Biochemist: The target is a DUF1508 domain-containing protein from Pseudomonadota: MPATFELKTNDDNQYLFNFLNSKGELILMSSEYDNREDAVQAIKEVRTGSLMSNQIAAGKVPEGDMFFVIKDTTGSIIVKSVLYNSAMVFDNALHTVKDNACVAEIVDLTA

The starting binder is an antibody Fv: VH: QVQLQQPGTDLVKPGASVKLSCKASGYTITKYATHWVKQRPGQGLEWIGNIEPKFDIYNQNEKFKNKATLTVDKSSSTAYMHLSSLTSEDSAVYYCAIDDGIPLYWGQGTTLTVSS VL: DIVMTQSQKFMSTSVGDRVSVTCKASQNVENNVAWYQQKPGQSPKALIYSVSSRASGVPDRFTGSGSGTDFTLTISDVQSEDLTEYFCEQNYNFRYTFGGGTKLEIK

How does it sit?

Structural biologist: All structures and binding outcomes here are computed, not measured. Numbering is sequential along each chain; H: marks heavy, L: light, and target residues go unprefixed. In CDR-H2, H:F55 lies against S30, S31 and I77 through K80, flanked by H:E52, H:K54 and H:I57. In CDR-L3, L:N93 meets A58, and L:F94 covers A57, F67, V69 and I77.

Biochemist: Judge the first trial, H:I57M: does predicted binding drop?

Structural biologist: Yes, steeply, so we keep the parent sequence, the best design so far. Isoleucine rests against F67 and K80. The variant has no reliable pose, so contacts cannot explain the drop.

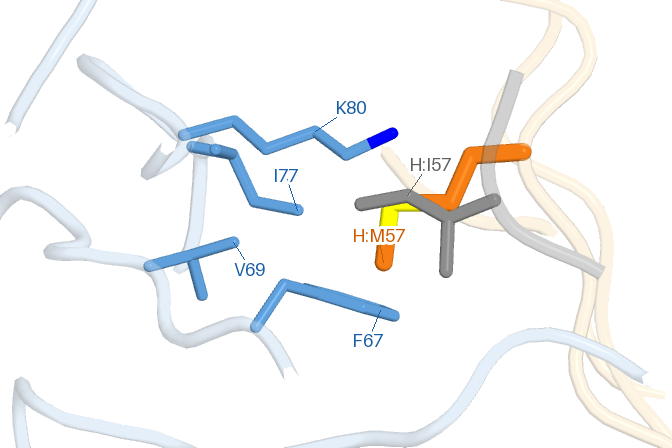
H:I57M overlaid on the earlier pose near F67, V69, I77 and K80, with the old side chain gray, the new orange and target residues blue. Throughout, dashed lines are the polar contacts of just the one model drawn; the text counts only contacts that most of the models share.

Biochemist: Any predicted benefit from H:G101N, L:Y92K and L:N93V?

Structural biologist: Yes, a benefit, and all three carry forward. H:N101 makes a backbone-to-backbone hydrogen bond with T74, which glycine only grazed. L:V93 gives up asparagine's bond to A58, but L:K92, at a previously unengaged position, now pairs with that backbone, as does L:F94. Backbone pairing may help, though this trial cannot apportion credit.

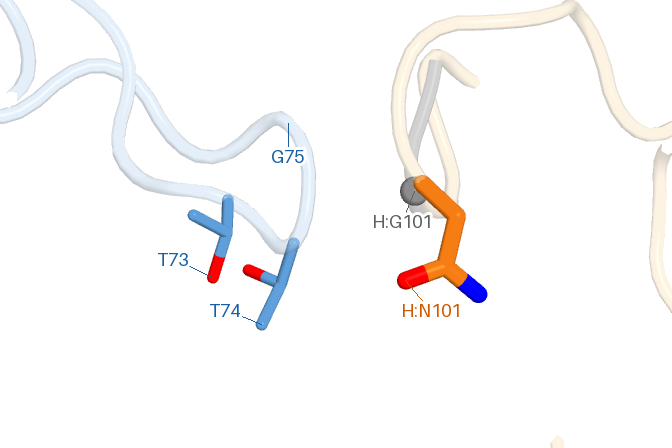
H:G101N beside T73, T74 and G75.

Biochemist: Do H:D99N and L:N31H render the binder less effective in the model?

Structural biologist: Yes, far less effective, and both are discarded. H:D99 sits near K71, and L:N31 hydrogen-bonds to S53. Removing a negative charge near lysine could hurt, but with two swaps and no trustworthy pose, the cause is uncertain.

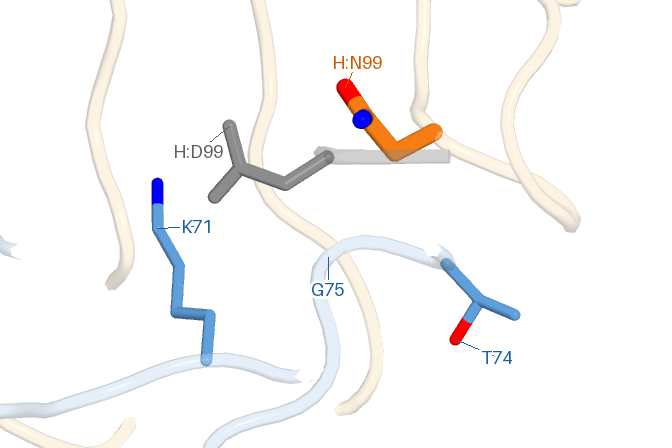
H:D99N with K71, T74 and G75.

Biochemist: With H:I102L, would the modelled binder hold on more firmly?

Structural biologist: Yes, more firmly, and it joins the parent sequence. This CDR-H3 isoleucine only skims N54, Q55 and the D72–G75 loop, whereas leucine settles against Q55. Branching farther from the backbone probably suits the space.

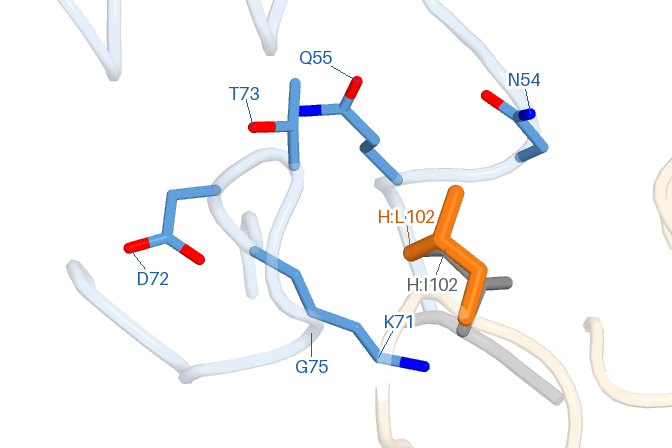
H:I102L among N54, Q55, K71, D72, T73 and G75.

Biochemist: Would H:N101I, L:N31D and L:V93R make predicted binding worse or better?

Structural biologist: Much worse, so none stays. H:I101 keeps the T74 backbone bond and L:R93 gains contact with A58, but L:D31 loses asparagine's bonds to S53 and N54. Aspartate lacks the amide's hydrogen donor, which may matter. The L:K92–A58 and L:Y96–K71 bonds also disappear.

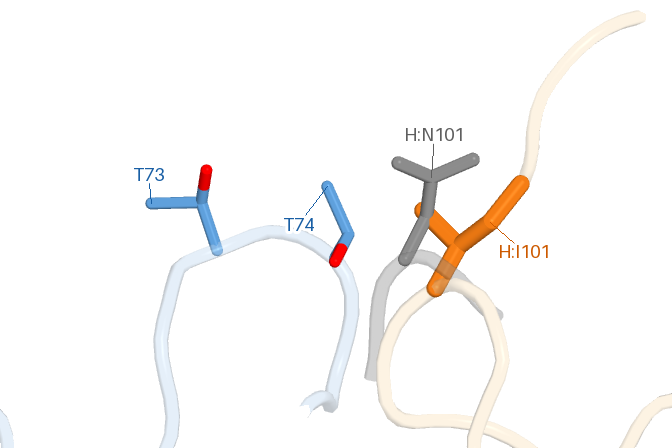
H:N101I beside T73 and T74.

Biochemist: How does predicted binding shift, if at all, with H:D100L?

Structural biologist: It shifts upward, and the swap is kept. Both residues merely brush T74, so direct contact doesn't explain it. The effect may be indirect: H:Y32 now leans on S76, and H:N59 bonds to the K60 backbone.

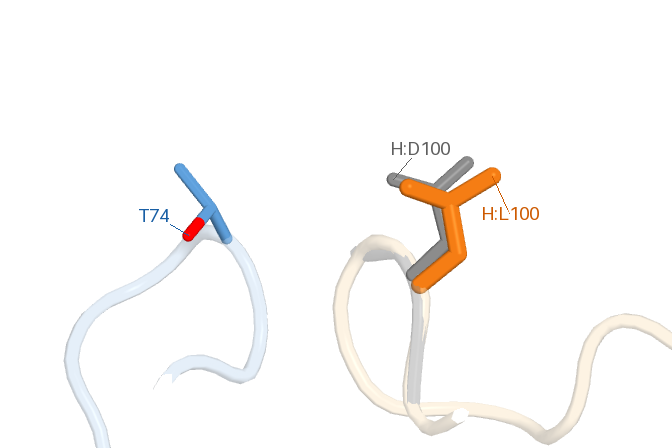
H:D100L next to T74.

Biochemist: Judge H:E52Y: does modelled binding drop?

Structural biologist: Yes, sharply, and glutamate stays. It hardly reaches I77, while tyrosine presses against I77 and bonds to its backbone. However, H:K54 loses its own bond there, and H:I57 loses contact with I77. The ring may crowd out useful neighbours.

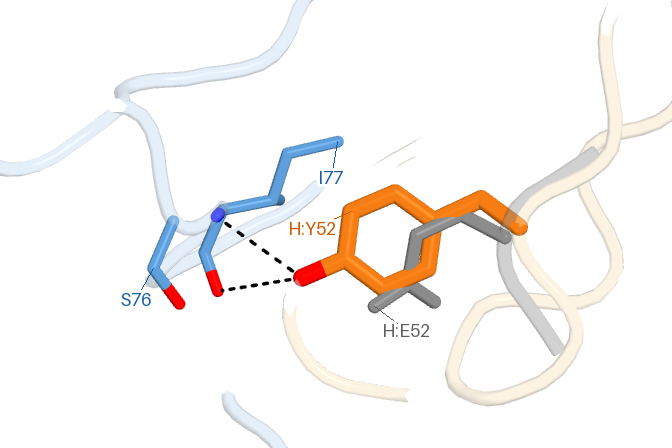
H:E52Y beside S76 and I77.

Biochemist: Any predicted benefit from H:N59R, H:L100Y and H:L102V?

Structural biologist: None. The set is a major liability and is dropped. Arginine loses asparagine's K60 bond and F67 contact, and the shorter valine no longer rests on Q55. Tyrosine, like leucine, just grazes T74. Either loss could contribute.

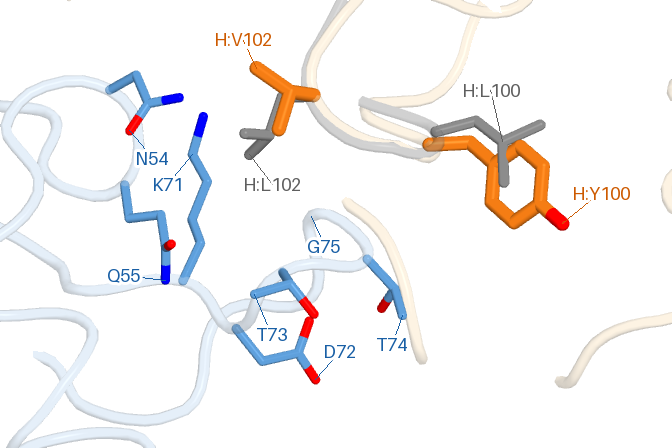
H:L102V and H:L100Y near N54, Q55 and K71 through G75.

Biochemist: Do H:N59Y and H:L102H render the modelled binder less effective?

Structural biologist: Yes, far less, so the parent sequence stands. Tyrosine lies against K60 without asparagine's hydrogen bond, and histidine finds no stable contact in place of leucine's with Q55. That again suggests leucine fits best, though H:N59 changes both times.

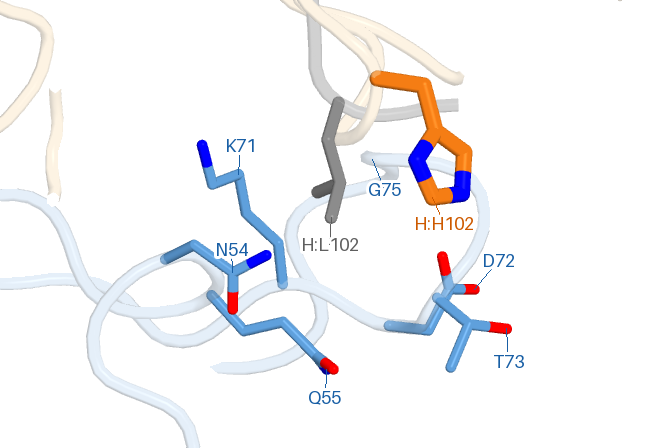
H:L102H among N54, Q55, K71, D72, T73 and G75.

Biochemist: Given H:Y32N, H:N101H and L:E30D, would the predicted hold be firmer?

Structural biologist: No, less firm, and none is kept. In CDR-H1, H:N32 adds hydrogen bonds to S76 but loses tyrosine's contact with G75. H:H101 preserves the T74 bond. In CDR-L1, L:D30 still touches S53 but loses glutamate's salt bridge to K98, plausibly because it is shorter.

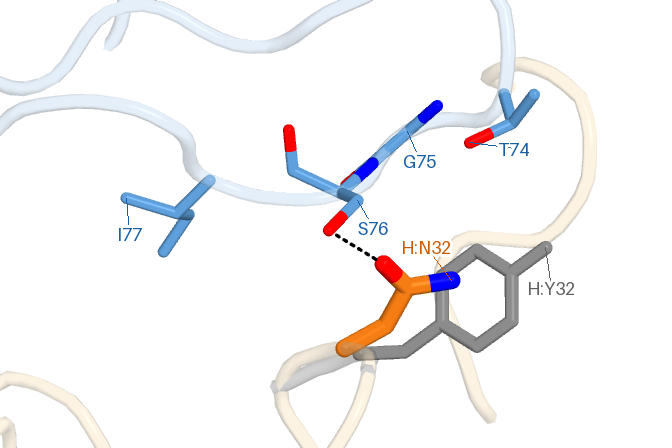
H:Y32N along T74, G75, S76 and I77.

Biochemist: Would H:K31T, H:K54F and L:N32G make modelled binding worse or better?

Structural biologist: Far worse, and all are set aside. H:T31 preserves the S76 contacts. H:F54 touches S31 and E32 but cannot donate lysine's hydrogen bond to I77, and L:G32 forfeits asparagine's bonds to the S53 and N54 backbone. The L:E30 salt bridge goes too. These polar losses probably add up.

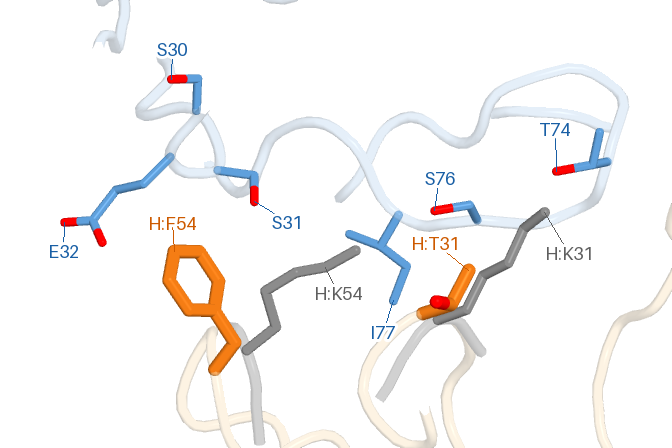
H:K54F and H:K31T with S30, S31, E32, T74, S76 and I77.

Biochemist: How does predicted binding shift with L:V93N?

Structural biologist: Downward, so valine stays. Restoring asparagine brings closer contact with A58, but H:I57 leaves I77, and H:N59 leaves K60 and F67. Valine may help by shaping its loop, since it scarcely touches the target.

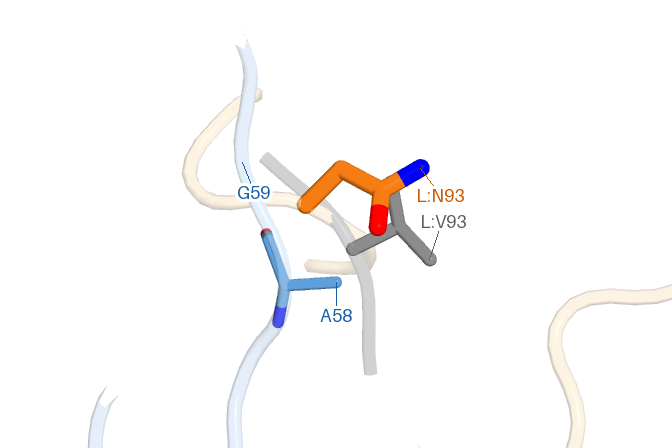
L:V93N beside A58 and G59.

Biochemist: Judge H:I57M with L:R95L: does predicted binding drop?

Structural biologist: No, it climbs, and both enter the parent sequence. Methionine keeps isoleucine's F67 and I77 contacts but not K80, and H:K54 gains a bond to S76. Neither L:R95 nor L:L95 steadily engages the target. H:I57M alone fares badly in the starting design, so context appears to matter, whether from L:R95L or the earlier swaps.

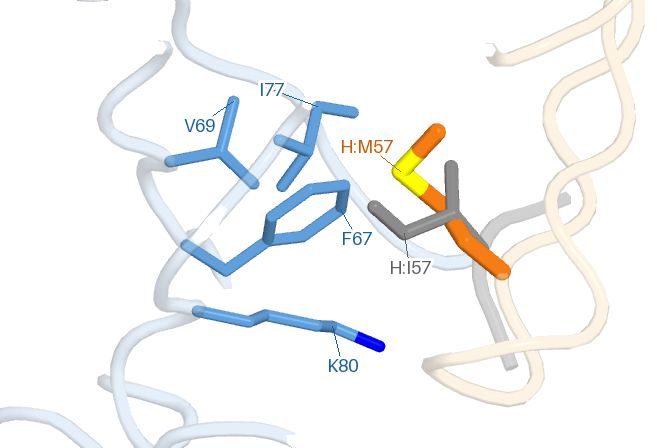
H:I57M with F67, V69, I77 and K80.

Biochemist: Any predicted benefit from H:Y32K and L:E30T?

Structural biologist: None. They are a liability and are left out. Lysine adds hydrogen bonds to T74 and S76 but gives up tyrosine's G75 contact. Threonine loses the K98 salt bridge and most contact with S53. Again, extra hydrogen bonds seem not to compensate, though these two positions never change separately.

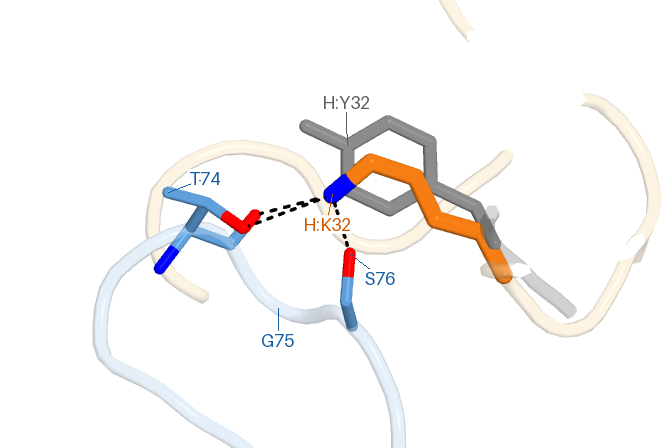
H:Y32K against T74, G75 and S76.

Biochemist: Does H:D99Q render the binder less effective in the model?

Structural biologist: Yes, far less effective, so aspartate remains. Its salt bridge with K71 becomes a hydrogen bond from neutral glutamine. This lone swap suggests the charge matters, consistent with the trial containing H:D99N.

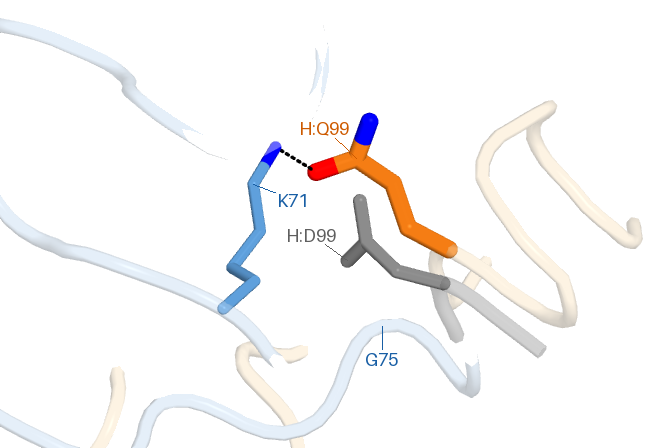
H:D99Q near K71 and G75.

Biochemist: With H:K54H, would the modelled binder hold on more firmly?

Structural biologist: No, less firmly, and lysine stays. Histidine still touches S31 but loses the bonds to S76 and the I77 backbone, and the H:D99 salt bridge also disappears. Lysine's long, flexible donor probably reaches where neither histidine nor phenylalanine can bond.

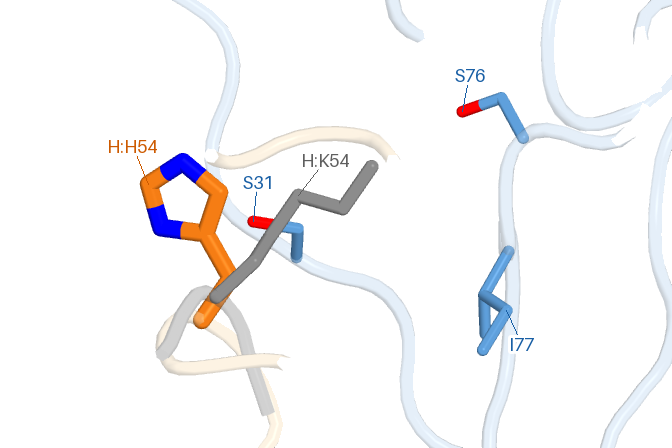
H:K54H with S31, S76 and I77.

Biochemist: Which design is best overall?

Structural biologist: The one carrying H:I57M, H:D100L, H:G101N, H:I102L, L:Y92K, L:N93V and L:R95L. It has a confidently modelled interface and far better predicted binding than the start: VH: QVQLQQPGTDLVKPGASVKLSCKASGYTITKYATHWVKQRPGQGLEWIGNIEPKFDMYNQNEKFKNKATLTVDKSSSTAYMHLSSLTSEDSAVYYCAIDLNLPLYWGQGTTLTVSS VL: DIVMTQSQKFMSTSVGDRVSVTCKASQNVENNVAWYQQKPGQSPKALIYSVSSRASGVPDRFTGSGSGTDFTLTISDVQSEDLTEYFCEQNKVFLYTFGGGTKLEIK

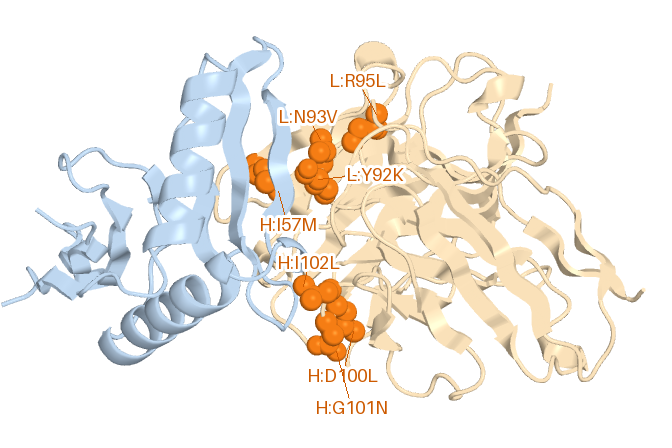
The final complex, with the target pale blue, the binder pale orange and side chains that differ from the start as orange spheres.

Biochemist: What does this target want from a binder?

Structural biologist: The predictions favor nonpolar cover over its strands: H:F55 on I77 through K80, H:M57 on F67 and I77, and L:F94 on A57, F67 and V69. Neither aromatic is varied, so their role is inferred from contacts. Leucine suits H:102, against Q55 and K71, and H:Y32 covers G75 and S76.

Around these, they favor acids at H:D99 and L:E30, facing K71 and K98, a long donor at H:K54, and amides at L:N31 and L:N32 along the S53 helix. Backbone bonds tie H:N101 to T74, and L:K92 and L:F94 to A58. H:L100 and L:V93 are preferred despite little contact.

The predictions argue against neutralizing H:D99, shortening L:E30, placing rings at H:52 or H:54, and gaining a contact at the expense of its neighbours.